# Refining a nanobody against ribosomal protein bS6

The starting design is a nanobody (VHH) modelled against the β-sheet of bS6, a protein of the bacterial small ribosomal subunit. All structures and binding outcomes here are computed, and none comes from an assay.

Target: MSEGGNLRKYELMVIHRPATAEDDVRSHIEEVNKAISDVGTLTTTDFWGKRRFAYEIEKVNEGFYSVFDFEGDNDLLDTLNRSLTLHDAVMRHKIVRMDEN

Starting nanobody: QVQLQESGGGLVQPGGSLRLSCAASGFTLSDYDMYWVRQAPEKGLEWVSTIYGLDGMTYYKDSVKGRFTVSRDNAKNTLYLQMNSLKPEDAAQYYCAKGPPADSDSGIVDLGSDYRGQGTQVTVSS

Computed backbone of the complex, before any changes:
């Protein structure tokens, strides 16, 4: 059983696998936009397109970068973290939390 | 023992430039994602920029894109933030923050006080 917390500002970075069709990447970005806006506040979504890495992730050295600025509670954070972790097209995501207490 | 020490802050005029430094000890900077965050008086902590250890990719808050550049010097184990075209709204205490290991999988990045230095003050006024 989890409790929601106070609303906080976050930045989410998502890297999609390079073999993913760009239309599928954009569709997933819209799903993330909706998931955030349904229970939180989506400020911006920024799609950087395909970028190369200095190191390999899972034997590839590039991916599609997307960044989302949003506000939400701990329940939204947990939902995003779980859904992105389980998504086959997502190679990596990071949600930046700042300790404001 | 992990330590971060920010320096290079000061008073500048609008349109001016500053270069902040973040000297790290107790860990190798390039093994981790590193962050710059800032806090203005009576405001919350604000993310400014990231340099990812995985690919060296840099990412910036929209309001500082094109004006700020994060970089690192691995030989000196030091992170830098070059701030150009400074505006009054950039005035804040600036902190570098140690993120998760560069090769870590996805997750939540906690930039709380245990993961950042003491900060350096940037003041922008005429």
């Amino acid at each position: 059983m989890s409790e929601g917390g106070n609303l906080r500002k976050y930045e989410l970075m998502v890297i999609h696998r390079p073999a993913t069709a760009e239309d599928d990447v954009r569709s997933h970005i819209e799903e993330v936009n909706k998931a955030i806006s349904d229970v939180g506040t989506l400020t911006t979504t920024d799609f950087w397109g395909k970028r190369r890495f200095a190191y390999e992730i899972e034997k590839v050295n590039e991916g599609f970068y997307s960044v989302f600025d949003f506000e939400g509670d701990n329940d939204l954070l947990d939902t995003l973290n779980r859904s992105l972790t389980l998504h086959d097209a997502v190679m990596r995501h990071k949600i930046v939390r700042m300790d404001e207490n | 023992q992990v330590q971060l020490q920010e320096s290079g802050g000061g008073l500048v005029q609008p349109g001016g430039s500053l270069r902040l430094s973040c000297a790290a000890s107790g860990f190798t900077l390039s093994d981790y994602d590193m962050y710059w965050v800032r806090q203005a008086p009576e405001k919350g902590l604000e993310w400014v920029s990231t340099i990812y250890g995985l690919d060296g990719m840099t990412y910036y808050k929209d309001s500082v894109k094109g004006r700020f550049t994060v970089s690192r010097d691995n030989a000196k184990n030091t992170l830098y933030l070059q701030m150009n075209s400074l505006k009054p709204e950039d005035a804040a205490q600036y902190y570098c923050a140690k993120g998760p290991p560069a090769d870590s999988d996805s997750g939540i990045v906690d930039l709380g006080s245990d993961y950042r230095g003491q900060g350096t003050q940037v003041t922008v006024s005429s």

Numbering is sequential along each chain, with no antibody scheme. CDR3 runs alongside a target strand, with G107, V109 and L111 forming backbone hydrogen bonds to target H93, I95 and R97. CDR2 covers the sheet around target M13, W48 and V67, while framework residues L45 and W47 meet target M98. Each mutant is made from and compared with the baseline, the best design so far.

## The strand pairing and CDR2

The first mutant combines G53→A in CDR2 with D105→P and L111→I in CDR3, and is predicted to bind better. I111 keeps leucine's contacts with target V96 and R97 and adds a backbone hydrogen bond to target D99. Binder A102 gains a bond to target R92. Position 53 still only grazes target Y55, and P105 gives up a bond to target K94. Isoleucine's preference for strands may help, although its effect is not isolated. All three replacements enter the baseline.

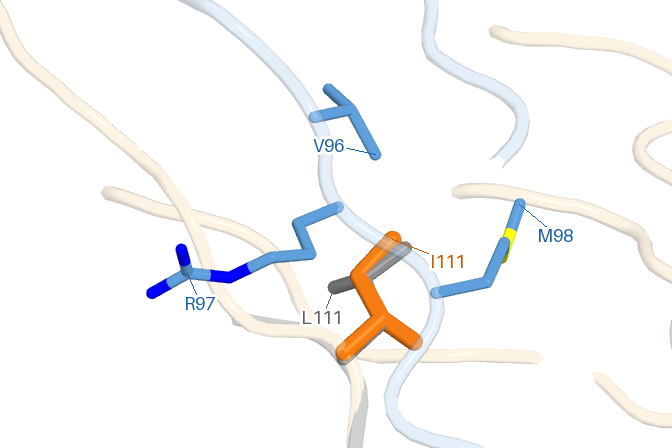
L111→I beside target V96, R97 and M98, with the old side chain gray, the new one orange and target residues blue. The close-ups each come from a single predicted structure, whose polar contacts are dashed; the text goes by what most predictions agree on, which may be fewer bonds.

With M57→G in CDR2 and A102→N and V109→K in CDR3, computed binding goes down sharply. No reliable pose emerges. In the baseline, M57 lies against target R51 and Y65, A102 against target Y55, and V109 against target K94 and V96. A lysine near the target's positive K94 and R97 could disturb the pairing, but any of the three may be responsible.

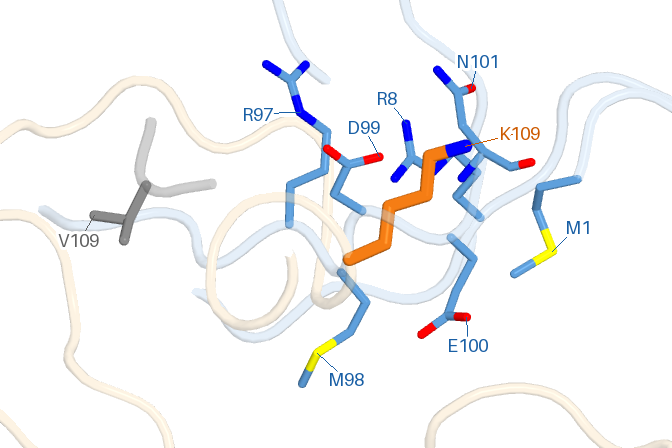
V109→K laid onto the baseline pose, near target R97, M98, D99 and E100.

M57→H alone is predicted to be neutral. Histidine retains methionine's neighbors and adds hydrogen bonds to target W48 and R51. Such bonds may only repay the cost of displacing water, and M57 stays.

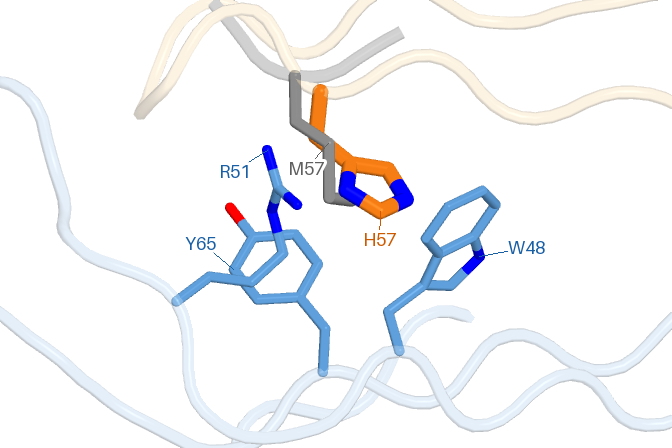
M57→H with target W48, R51 and Y65.

G112→K in CDR3 leaves computed binding about the same and is not kept. Both residues merely brush target D99, so the added positive charge forms no salt bridge.

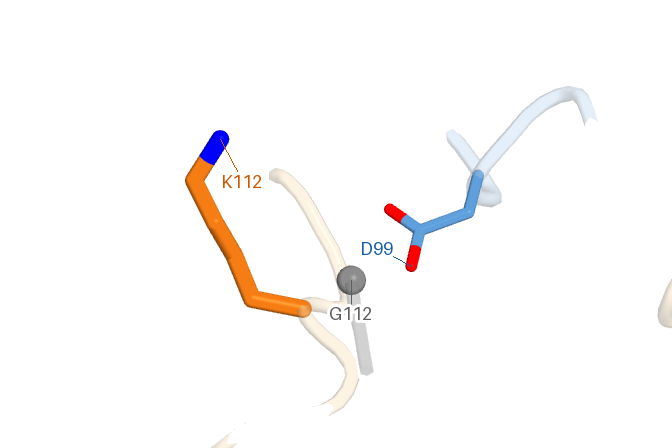
G112→K beside target D99.

## Around target Y65 and the interface rim

D55→N in CDR2 is predicted to be beneficial. The hydrogen bond to target Y65 persists, while packing moves from target F53 to Y65. Binder D110 gains contact with target R97, although the recently gained bonds to target R92 and D99 disappear. A neutral amide plausibly tolerates these aromatic surroundings better than a charged carboxylate. N55 joins the baseline.

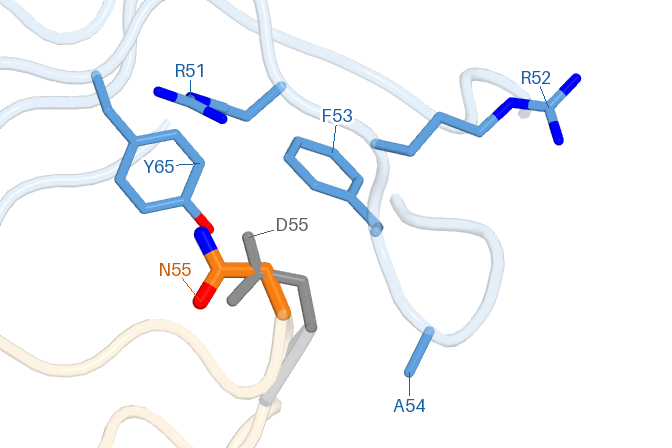
D55→N among target R51, F53, A54 and Y65.

Repeated on this baseline, M57→H ranks worse. Methionine touches target W48 and R51, whereas histidine reaches only W48. Binder Y59 also loses a hydrogen bond to target D46, and binder V109 loses contact with target V96. M57 stays, and the comparison shows that a replacement's predicted effect can depend on its neighbors.

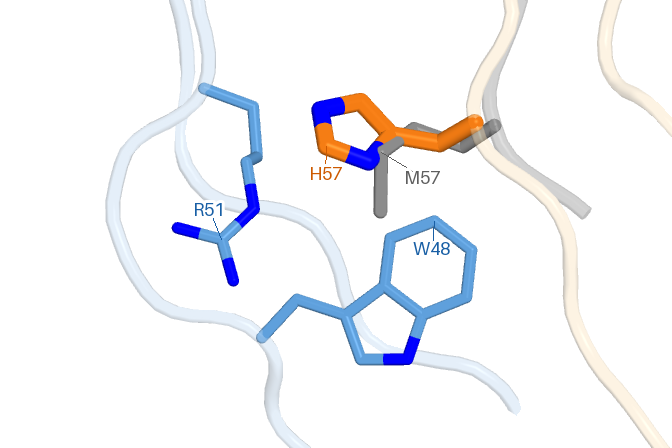
M57→H beside target W48 and R51.

G112→K, also repeated, makes no appreciable difference to predicted binding. Glycine has no stable contact here, lysine only skims target D99, and binder D110 loses contact with target R97. The baseline keeps glycine.

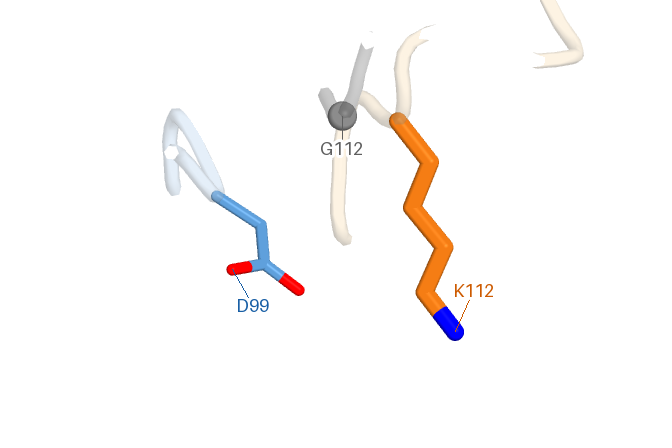
G112→K near target D99.

The mutant carrying N55→F, G107→V and V109→I is predicted to bind far worse. It cannot be placed with confidence, so its contacts are unknown. Phenylalanine cannot reproduce the side-chain hydrogen bond from N55 to target Y65, and the other replacements add bulk where CDR3 pairs with the target strand. Either change could matter.

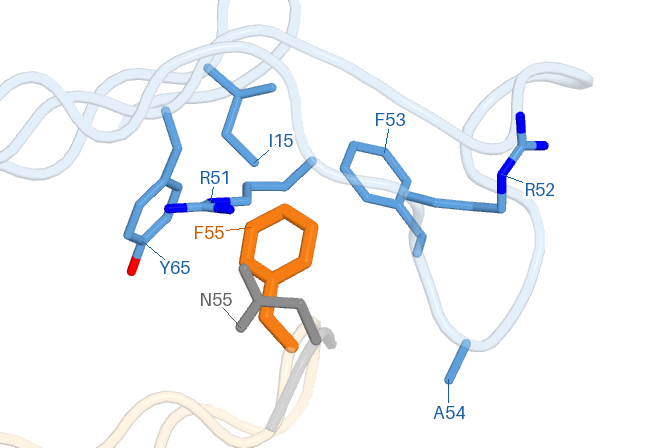
N55→F with target I15, R51, F53 and Y65.

## The hydrophobic patch and its surroundings

Combining M57→H with P101→D and A102→M in CDR3 makes computed binding go up. Where alanine rests only on target Y55, M102 reaches target M13, I15, Y55 and K94, and its backbone bonds to target R92. H57 has no steady contact, and position 101 still just grazes target K94.

The pose also shifts. Binder Y35 gains a hydrogen bond to target E11 and binder W47 meets target K9, while CDR2 loses contacts with target M13, A54 and Y55. Methionine filling a hydrophobic patch is a plausible explanation, but this mutant cannot separate the three replacements. All are carried forward.

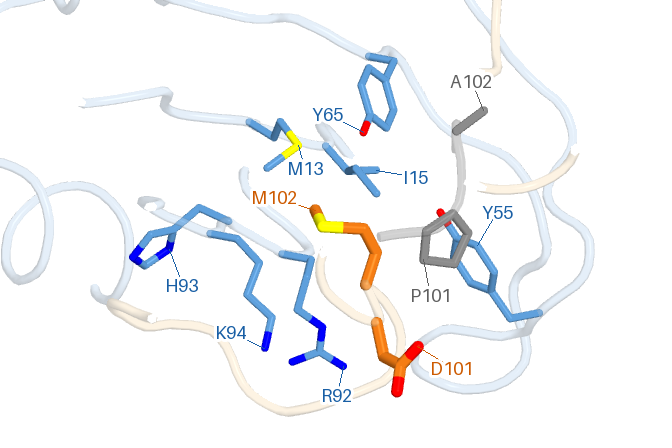
A102→M and P101→D near target M13, I15, Y55 and K94, with the old binder laid onto the new pose.

D31→E in CDR1 ranks about level with the baseline and is dropped. Either acid makes only glancing contact with target A54, so the extra length finds no new partner.

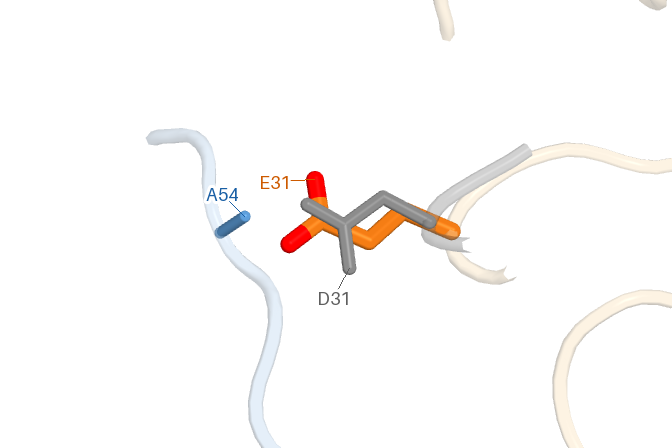
D31→E beside target A54.

Together, L54→Y in CDR2 and P100→L and I111→T in CDR3 are predicted to be strongly deleterious. The mutant has no dependable pose. In the baseline, L54 nestles against target W48, R51 and Y65, P100 against target M13, K94 and V96, and I111 along target V96 to M98. Crowding by tyrosine, loss of proline's rigidity or threonine's smaller nonpolar surface might each contribute.

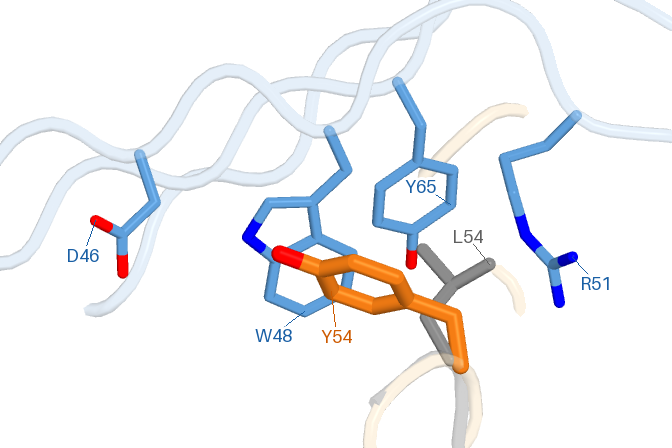
L54→Y laid onto the baseline pose, with target D46, W48, R51 and Y65.

Y35→R in CDR1 with M102→V and D110→S in CDR3 ranks far worse. R35 forms a salt bridge with target E11 but loses tyrosine's contact with target M98, and S110 forfeits a salt bridge with target R97. V102 touches target I15, F53 and I57, abandoning target M13, Y55, R92 and K94. Binder P100 loses packing too. The new charge pair apparently cannot offset these losses.

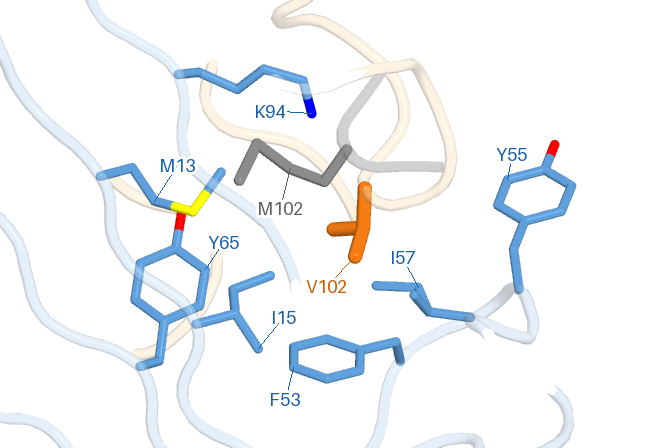
M102→V among target M13, I15, F53, Y55 and I57.

Computed binding falls steeply with M102→F, G107→V and I111→L. F102 makes broad contact with the patch, but V107 loses glycine's backbone bond to target H93, and L111 no longer packs against target R97, although its backbone bond survives. A side chain at binder position 107 may distort the strand pairing.

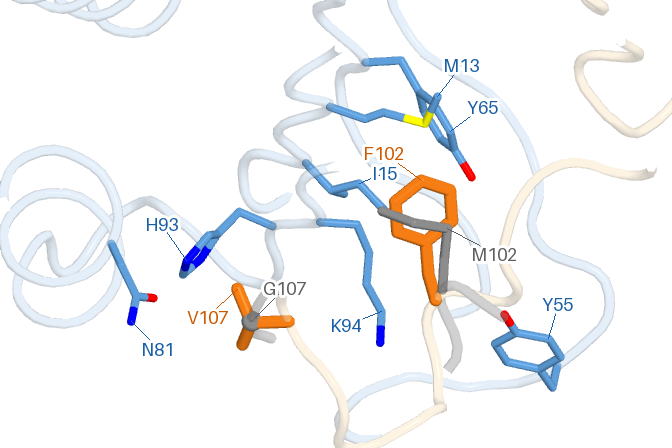
M102→F and G107→V with target M13, Y55, N81 and H93.

On its own, M102→F is predicted to bind worse. The ring keeps methionine's partners and adds target I57 and Y65, yet binder D103 loses contact with target Y55 and binder S106 loses a hydrogen bond to target H93. The rigid ring may fit at the expense of the adjoining loop. This milder decline suggests that G107→V, L111→I or both added to the previous one.

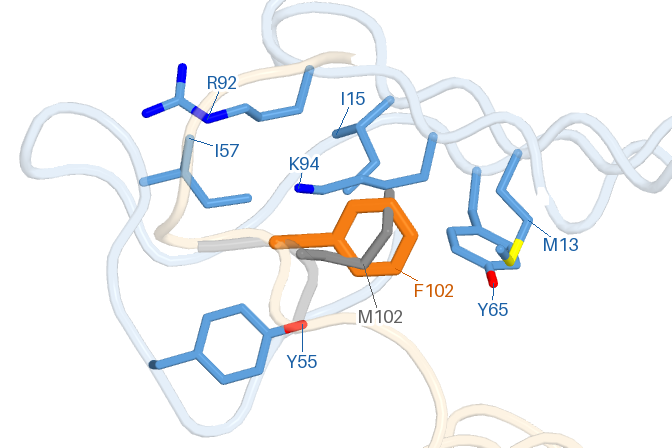
M102→F among target M13, I15, Y55, I57 and Y65.

M102→P lowers computed binding greatly. Proline touches only target Y55 and lacks the backbone NH that can donate a hydrogen bond. The bond to target R92 disappears, and binder P100, D103 and S106 also lose contacts. Methionine stays, seemingly offering both reach and flexibility.

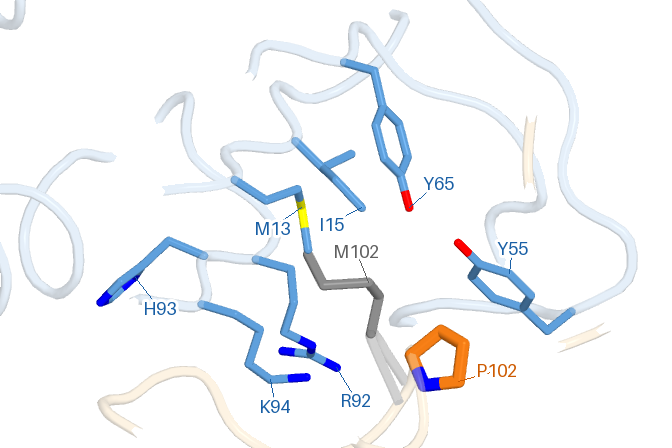
M102→P with target M13, I15, Y55 and R92.

## The sheet around target E11

Y52→F in CDR2 is predicted to be highly deleterious. Removing the hydroxyl eliminates the hydrogen bond to target E11, though the ring still lies against target E11 and V67. Binder residues 52 and 54 both lose contact with target W48, which binder H57 now touches. The hydroxyl probably satisfies the acid and helps position CDR2, and tyrosine is retained.

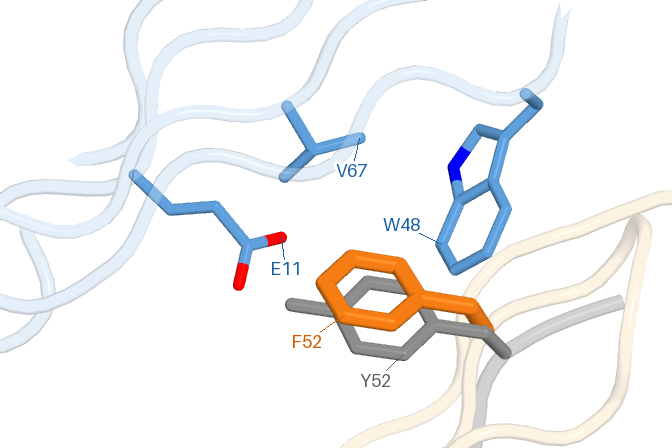
Y52→F beside target E11, W48 and V67.

## The whole interface

The best design carries G53→A, D55→N, M57→H, P101→D, A102→M, D105→P and L111→I. It is predicted to bind far better than the start, with a confidently modelled interface.

Final nanobody: QVQLQESGGGLVQPGGSLRLSCAASGFTLSDYDMYWVRQAPEKGLEWVSTIYALNGHTYYKDSVKGRFTVSRDNAKNTLYLQMNSLKPEDAAQYYCAKGPDMDSPSGIVDIGSDYRGQGTQVTVSS

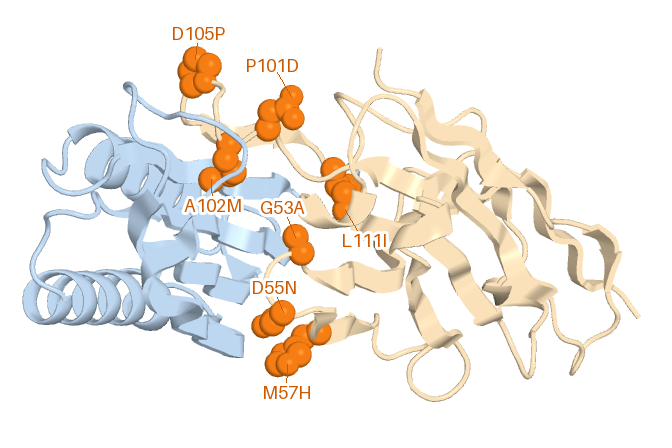
The final complex, with the target pale blue, the binder pale orange and side chains that differ from the start as orange spheres.

The predictions favor a CDR3 that pairs with the target strand from H93 to R97. The best design does this with glycine at 107, nonpolar residues at 108, 109 and 111, and an acid at 110 facing target R97, although these positions are never varied singly. Beside P100, a long, flexible, nonpolar side chain at 102 suits the patch formed by target M13, I15 and Y55.

On the sheet, the predictions favor Y52 donating a hydrogen bond to target E11, accompanied by binder Y35. CDR2 also supplies a leucine at 54 against target W48, and does better with a neutral amide than an acid at 55. The replacements at binder rim positions 31 and 112 offer no predicted gain. The clearest changes to avoid are removing the Y52 hydroxyl and placing proline or phenylalanine at 102. Combined mutants also caution against bulk at 107 and positive charge at 109.